# Minibinder design against an NAD(P)-binding protein

The target is an NAD(P)-binding protein from leotiomyceta, possibly a single domain of it.

Target sequence: MQYNSPQIDLLVICAGYFAKEKFDALNYDRELLMYKTTAIGPTFLVQNLVSLGLLKEGSRIVLVGGESGSITLRHKSTHGGNYGGHASKAALNMTAKLLSIDLEKKGIAVSVVHTGYLRKQNPDGFFEKGGPDAVKPDEAAKSLKDWIATFDMSKTGQFWSVRGTAGIPSAEVIMGKKVDTSESIQLPW

Starting binder sequence: ELYEYMKIDLDTGEYRFVESDVDLEELEEGETVIVDGEEFTVIISENDVKYLADDKNIVLVPQYQ

Structure prediction before any mutation:
């Protein structure tokens, strides 16, 4: 007699290689690595876990992306650059939409979230300094936890910021929203 | 011939792609093999998918051939 298989109730994917890029200093292999780790790998991970029956009805998938992957939110008042970083996050957004469509009939929810720019934690436990909007993982985890409490199939195929307009330079000009971190907001793709 | 697997740590969600000369189609459920110096057992999932699992919650999932 076989007992019920284990199930992953919540999968949060927040890994991906990132390197800053300027127009005149691109590196082909690092750019390719950003795509592989940010968009391609997560697609295969989800497919493999569904194939094994570990992701099934009731499972929820959160892909930690970023506003940097939104095409709509790219505005001339901000700087360019970071081609692999932005483009791989846009590819993740497309992948997430497609996964949400394919997995909806299986009762598996898929959403992309922006948590702000996380500080990288080194293997020895110290956090690297990030940009001015960078947050520690525990601060992002609290905002993400609050959002996850509301996450179900009604939000599948959607893109959200769990920290409102935090770290979204174009929020006012593109979305008409002043800086506000008090609640989550849905983002444009 | 080399076969591609996705190696997944089910406790952490970390993964990577690896290659092995282990042909999972030639093995039956319950058989053991060595991959990367670790012993894995052939498992059949509830969806009838063969994969490899060890005693540390690591799985190797075959990719298309």
């Amino acid at each position: 007699m076989q007992y019920n298989s284990p199930q992953i109730d919540l999968l949060v994917i927040c890994a991906g290689y990132f390197a800053k890029e300027k127009f005149d200093a691109l590196n082909y292999d690092r750019e390719l690595l950003m795509y592989k780790t940010t968009a391609i790998g997560p697609t295969f991970l989800v497919q493999n876990l569904v194939s094994l029956g570990l992701l099934k009805e009731g499972s929820r998938i959160v892909l930690v992306g970023g506003e940097s992957g939104s095409i709509t939110l790219r505005h001339k008042s901000t700087h360019g650059g970071n081609y692999g970083g932005h483009a791989s996050k846009a590819a993740l957004n497309m992948t997430a939409k497609l996964l949400s469509i394919d997995l909806e009939k299986k009762g598996i929810a898929v959403s992309v979230v922006h948590t702000g720019y996380l500080r990288k934690q080194n293997p020895d436990g110290f956090f690297e300094k990030g940009g001015p909007d960078a947050v520690k993982p525990d601060e992002a985890a609290k905002s993400l936890k609050d959002w996850i409490a509301t996450f179900d199939m009604s939000k599948t195929g959607q893109f959200w910021s769990v920290r409102g307009t935090a770290g979204i330079p174009s929020a006012e000009v593109i979305m008409g929203k002043k800086v506000d971190t008090s609640e989550s907001i849905q983002l444009p793709w | 011939e080399l076969y591609e697997y996705m190696k997944i740590d089910l406790d952490t969600g970390e993964y990577r792609f690896v290659e092995s000369d282990v042909d999972l189609e030639e093995l039956e459920e319950g058989e053991t093999v060595i991959v990367d110096g670790e012993e894995f057992t052939v498992i059949i999932s509830e969806n009838d998918v063969k994969y490899l699992a060890d005693d540390k919650n690591i799985v190797l999932v075959p990719q298309y051939q």

Every structure and binding outcome here comes from computation, not from experiment.

## Strand 6 and target Asn48 and Leu52

The first step puts serine in place of binder Val61, which rests against target Asn48 and Leu52. The prediction is that this diminishes binding, so the starting design remains the current lead. The variant cannot be placed reliably on the target, perhaps because a small polar side chain gives up valine's nonpolar packing.

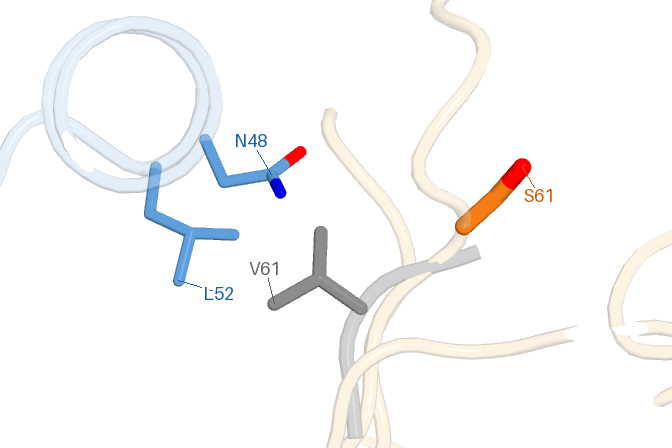
Serine (orange) in place of Val61 (gray), overlaid on the earlier design's pose, with target Asn48 and Leu52 (blue). Each close-up shows one of several predicted models, with close polar atoms joined by dashes; only those that persist from model to model count as bonds in the text.

The next step tries isoleucine in place of the same Val61. Against the current lead, this variant loses on predicted affinity and is dropped. Isoleucine still meets target Asn48 and Leu52, so the contacts do not explain the loss, though the extra carbon may fit less well.

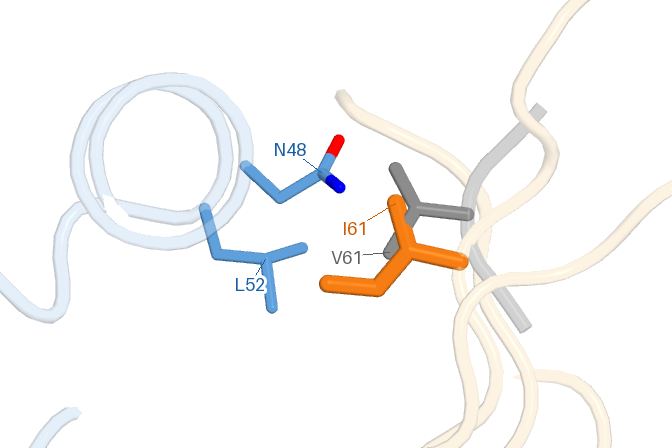
Isoleucine in place of Val61, with target Asn48 and Leu52.

## The binder's sheet and the surface around target Leu45

Leucine goes in place of binder Gly13, a strand 2 residue that only grazes target Leu45. With this swap the design ends up a stronger binder in the model and becomes the current lead. Leu13 lightly brushes target Ile8, Leu11 and Leu45, suggesting that it starts to cover a hydrophobic patch beyond glycine's reach. Elsewhere, binder Ser45 gains a hydrogen bond to the backbone of target Ser51, and binder Val49 loses contact with target Leu52.

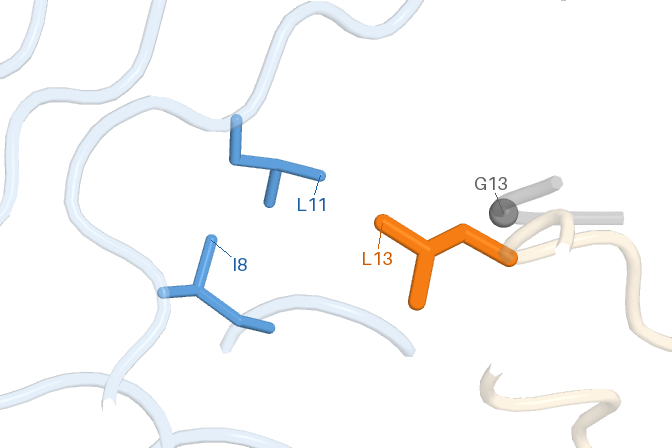
Leucine in place of Gly13, with target Ile8 and Leu11.

Three binder substitutions come together: leucine in place of Glu4, tryptophan in place of Tyr15 and isoleucine in place of Val18. Tyr15 lies against target Gly41 and Leu45, while the other two make no lasting contact. It would seem that the set leaves predicted affinity about where it was, and it is not kept. Trp15 holds the same partners, Leu4 and Ile18 stay off the target, and binder Gln63 picks up target Phe44. Either aromatic ring can probably cover the surface that glycine leaves open.

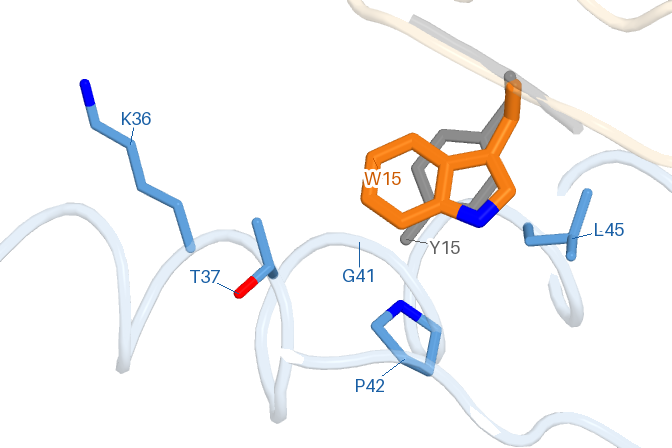
Tryptophan in place of Tyr15, with target Thr37, Gly41, Pro42 and Leu45.

The following step gives the binder tyrosine in place of Ile8, isoleucine in place of Val49 and alanine in place of Val59. The old residues touch target Leu45, Ser51 and, faintly, Leu52, respectively. Of the two designs, the better predicted binder is the current lead, by a wide margin. No dependable bound arrangement emerges for the variant. Tyrosine may crowd target Leu45, but the three effects cannot be separated.

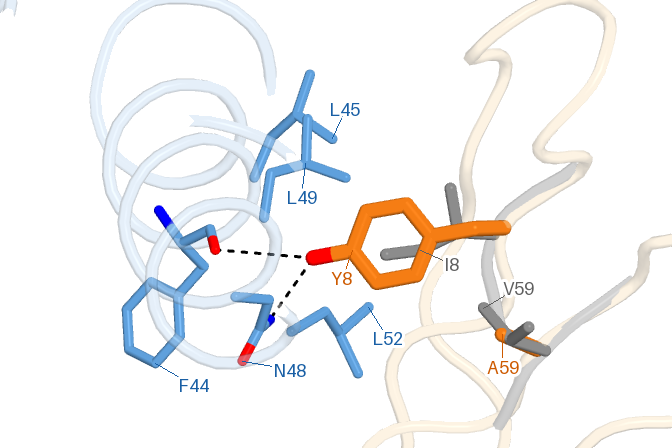
Tyrosine in place of binder Ile8 and alanine in place of Val59, with target Phe44, Leu45, Asn48, Leu49 and Leu52.

Phenylalanine goes in place of binder Leu13, which skims target Ile8, Leu11 and Leu45. The variant is computed to engage the target more strongly and takes over as the current lead. Phe13 settles against target Ile8, Leu11 and Leu49. Its broad nonpolar ring likely fills out a patch that leucine only just reaches.

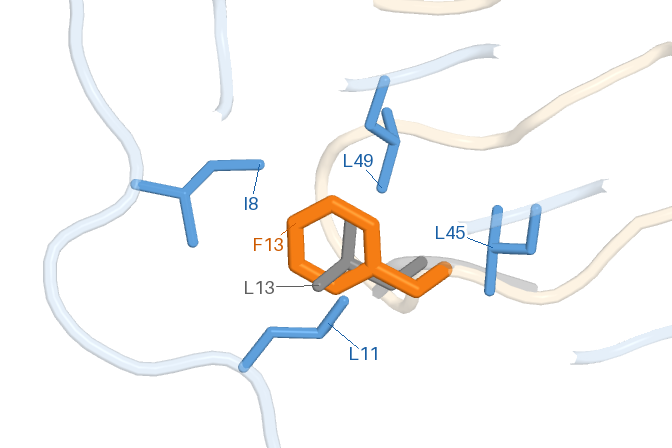
Phenylalanine in place of Leu13, with target Ile8, Leu11, Leu45 and Leu49.

Next comes serine in place of binder Tyr15, the ring over target Gly41 and Leu45. The model estimates that binding diminishes, so tyrosine stays. Ser15 loses Gly41 and keeps only a glancing contact with Leu45. Given the earlier tie for the tryptophan-containing variant, this site appears to need a large side chain.

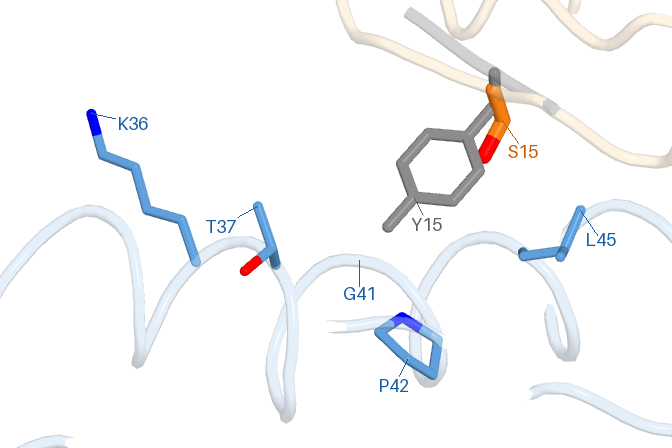
Serine in place of Tyr15, with target Thr37, Gly41, Pro42 and Leu45.

Isoleucine in place of binder Val18, which has no stable target partner, is now tried alone. The variant roughly ties with the current lead on predicted affinity and is not carried forward. Ile18 also stays clear of the target, which probably explains the tie. A new contact between binder Ile43 and target Tyr3 brings no evident benefit.

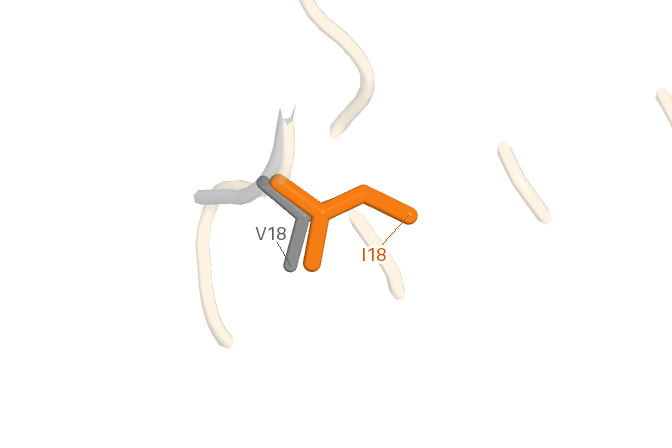
Isoleucine in place of Val18, with no target residue near enough to draw.

## The Glu46 loop and target Val50 to Lys56

Leucine goes in place of binder Glu46, a loop residue that forms a salt bridge with target Lys56, hydrogen-bonds to target Ser5 and lies against target Gly53. The design ends up a weaker predicted binder and is set aside. Leu46 loses all those partners and merely brushes target Leu52. This polar spot seems to suit a carboxylate, whose charge pairing and hydrogen bonding a hydrocarbon cannot replace.

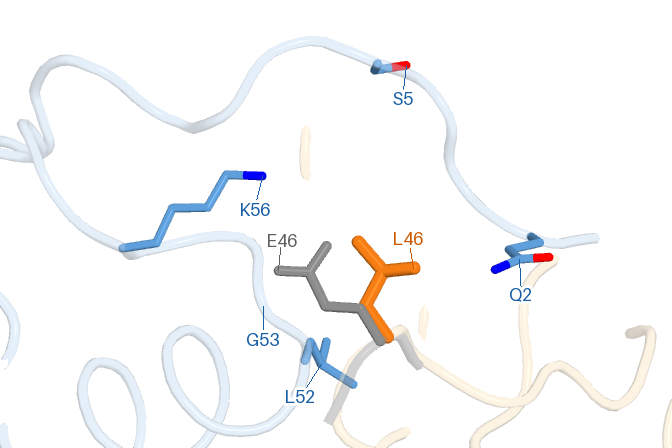
Leucine in place of Glu46, with target Ser5, Leu52, Gly53 and Lys56.

A combined step gives the binder serine in place of Ile8, isoleucine in place of Leu10 and aspartate in place of Glu46. The first two old residues meet target Leu45 and Leu54, respectively, and Glu46 has the partners just described. Predicted affinity comes out far lower, and the current lead stands. The model finds no trustworthy placement for the variant. Lost hydrophobic surface or aspartate's shorter reach could contribute, but neither is tested alone.

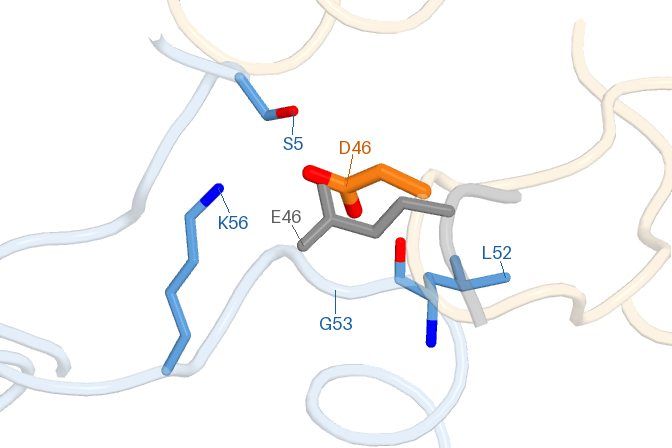
Aspartate in place of Glu46, overlaid on the earlier design's pose, with target Ser5, Leu52, Gly53 and Lys56.

Histidine goes in place of binder Val49, on strand 5 against target Ser51. Of the two designs, the current lead is expected to bind better, so it is retained. His49 still meets Ser51, and the contacts offer no explanation for the drop.

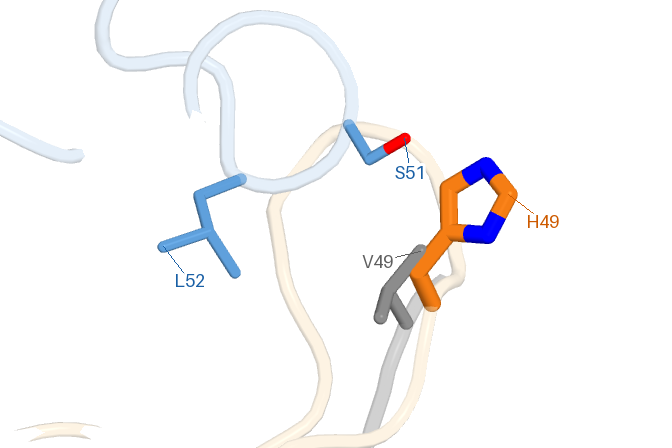
Histidine in place of Val49, with target Ser51 and Leu52.

The binder next receives lysine in place of Glu46, glycine in place of Asn47 and alanine in place of Val49. Glu46 pairs with target Lys56, Asn47 hydrogen-bonds to the backbone of target Val50 and Ser51, and Val49 touches that same serine. The variant is predicted to engage the target far less strongly and is discarded. Its position on the target is uncertain. Repulsion between the lysines, lost hydrogen bonds and a floppier loop are all plausible causes.

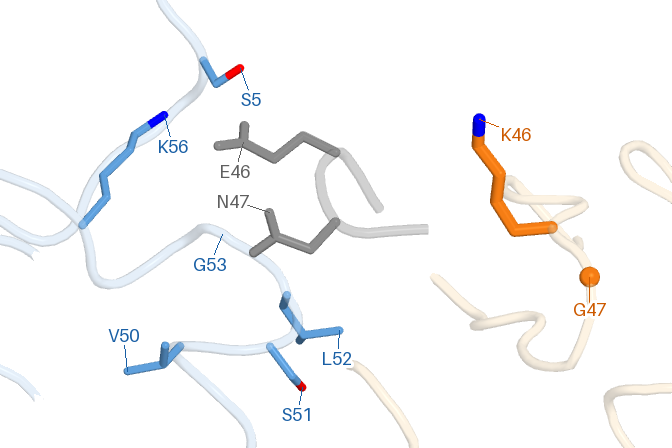
Lysine in place of Glu46 and glycine in place of Asn47, overlaid on the earlier design's pose, with target Ser5, Val50, Ser51 and Lys56.

## Along the target helix from Phe44 to Leu52

Threonine goes in place of binder Val61, against target Asn48 and Leu52. The model estimates that binding falls sharply, and valine stays. Thr61 keeps Leu52 and hydrogen-bonds to Asn48, while binder Ser45 loses its bond to the backbone of target Ser51. Threonine has nearly valine's shape, so the new hydrogen bond apparently does not repay putting a hydroxyl where a methyl sat. Together with serine and isoleucine, it suggests a site sensitive to both polarity and size.

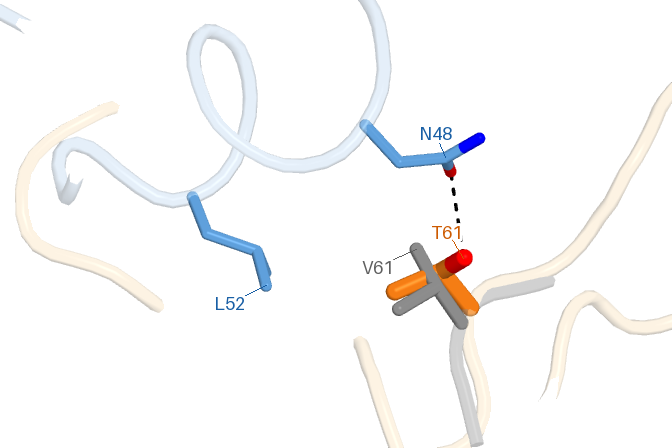
Threonine in place of Val61, with target Asn48 and Leu52.

Another step gives the binder lysine in place of Met6, leucine in place of Ile8 and threonine in place of Phe13. Met6 spans target Phe44, Leu45 and Asn48, binder Ile8 meets target Leu45, and Phe13 covers target Ile8, Leu11 and Leu49. Against the current lead, the variant loses heavily on predicted affinity and is dropped. It has no reliable bound structure. Adding charge and removing a ring on this hydrophobic face may both hurt, though no single substitution can be blamed.

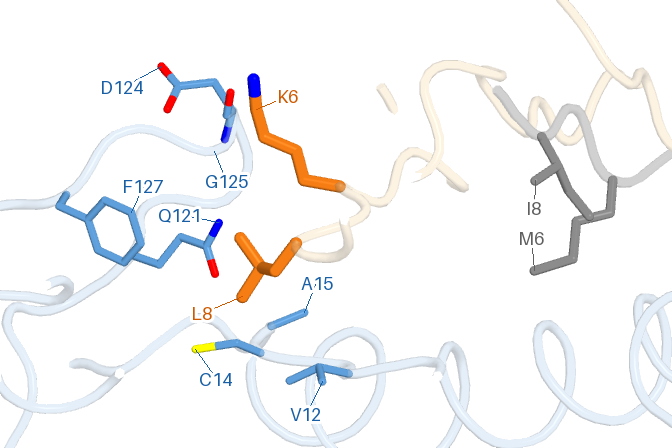
Leucine in place of binder Ile8 and lysine in place of Met6, overlaid on the earlier design's pose, with target residues including Val12, Cys14, Gln121 and Phe127.

Tyrosine goes in place of binder Phe17, which leans on target Phe44 from strand 2. The design ends up a much weaker binder in the model and is not kept. Tyr17 hardly reaches Phe44, and binder Met6 loses target Asn48. The added hydroxyl may be hard to accommodate, shifting the ring and its neighbors.

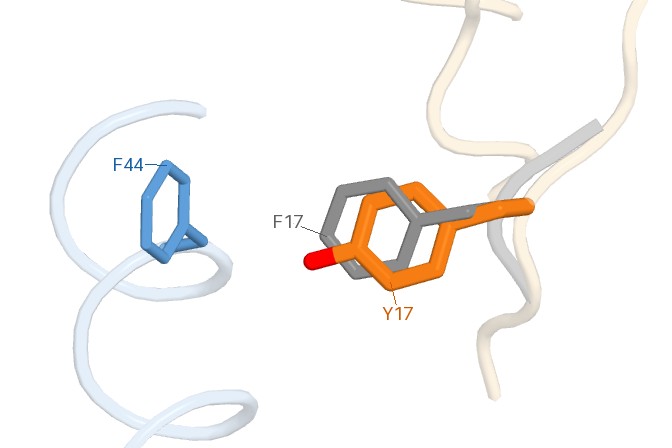
Tyrosine in place of Phe17, with target Phe44.

Histidine goes in place of binder Phe13, the ring on target Ile8, Leu11 and Leu49. This would seem to leave computed affinity far lower, so phenylalanine remains. His13 keeps the first two partners but loses Leu49, and binder Ser45 loses its bond to the backbone of target Ser51. A smaller, polar ring is probably a poor match for these aliphatic side chains.

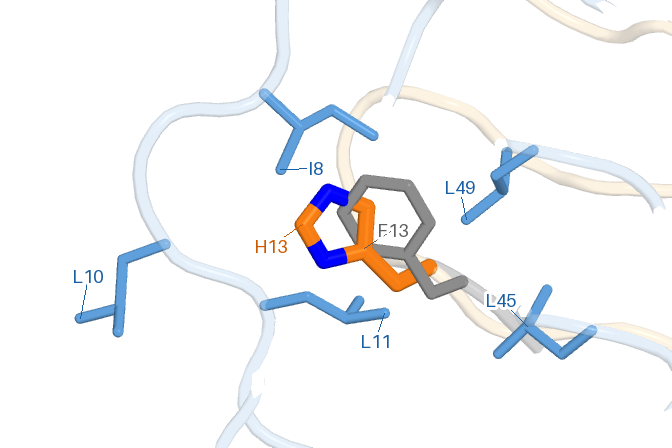
Histidine in place of Phe13, with target Ile8, Leu11, Leu45 and Leu49.

## Strands 4 and 5 and target Ser51

The binder now takes lysine in place of Ile43, glutamine in place of Val49 and glycine in place of Asn57. Of the old residues, only Val49 consistently touches the target, at Ser51. Of the two designs, the better predicted binder is the variant, which becomes the current lead with all three substitutions. Gln49 still meets target Ser51, while Lys43 and Gly57 have no lasting partners. Binder Asn47 trades its hydrogen bond to that serine's backbone for packing against the residue. These small shifts do not explain the gain, and no one substitution can take the credit.

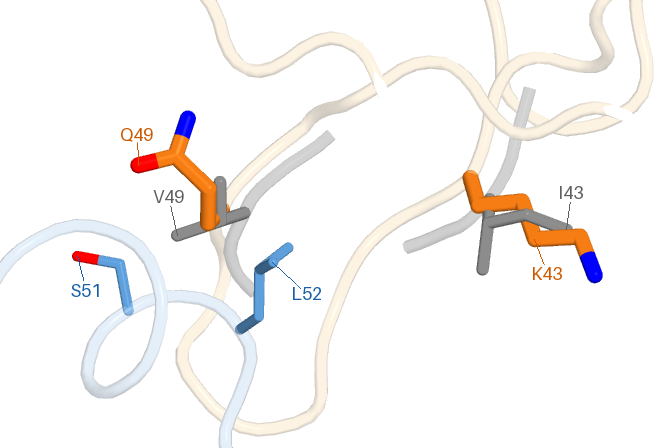
Glutamine in place of Val49 and lysine in place of Ile43, with target Ser51 and Leu52.

Serine then goes in place of binder Gln49, which rests on target Ser51. The variant is modelled to engage the target less strongly than the current lead, so glutamine stays. Ser49 keeps the contact and adds a hydrogen bond to Ser51, but binder Asn47 no longer packs there. The lost packing may outweigh the new bond.

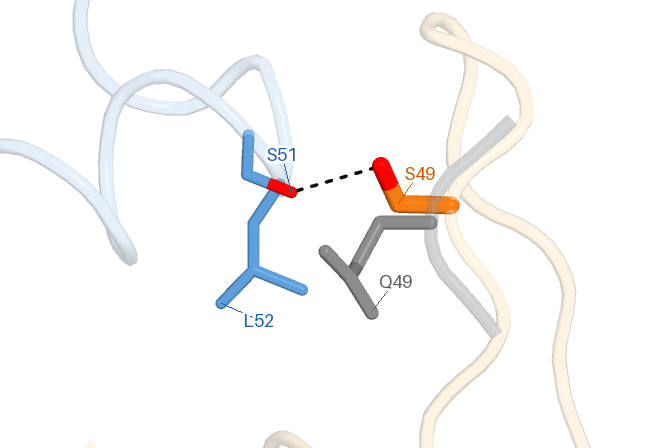
Serine in place of Gln49, with target Ser51 and Leu52.

## The whole interface

The best design overall carries phenylalanine in place of Gly13, lysine in place of Ile43, glutamine in place of Val49 and glycine in place of Asn57. It is predicted to bind far better than the starting design, and its interface is modelled with confidence.

Final binder sequence: ELYEYMKIDLDTFEYRFVESDVDLEELEEGETVIVDGEEFTVKISENDQKYLADDKGIVLVPQYQ

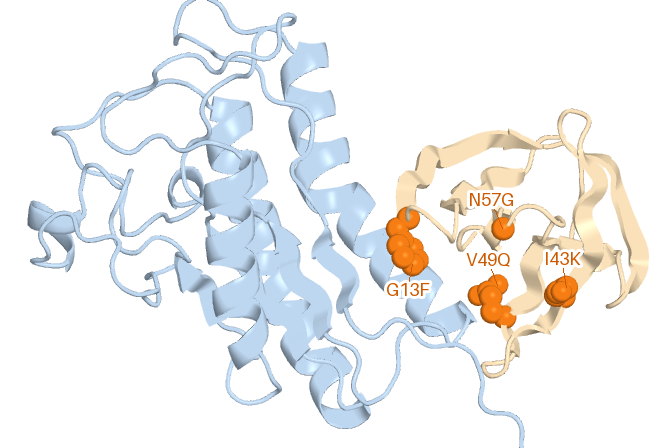
The final complex, with the target in pale blue, the binder in pale orange and side chains that differ from the start as orange spheres.

The predictions favor a largely hydrophobic sheet laid along the target helix from Gly41 to Leu52. Binder position 13 does best with phenylalanine, which covers target Ile8, Leu11 and Leu49. Position 15 suits a large aromatic over target Gly41 and Leu45, position 17 suits phenylalanine against target Phe44, and position 61 suits a compact, nonpolar valine. Binder Met6, Ile8 and Leu10 add nonpolar contacts and seem worth keeping, although they are changed only in combinations.

At the end of the helix, the predictions favor polar partners: binder Glu46 for target Lys56 and Ser5, with binder Ser45 and Asn47 bonding to the target backbone. At binder position 49, glutamine fares better than serine, and valine better than histidine.

The substitutions to avoid, by these predictions, are those that add polarity at binder positions 13, 17 or 61, enlarge Val61, shrink Tyr15 or remove the carboxylate of Glu46. A new hydrogen bond is no reason to give up existing packing against this target.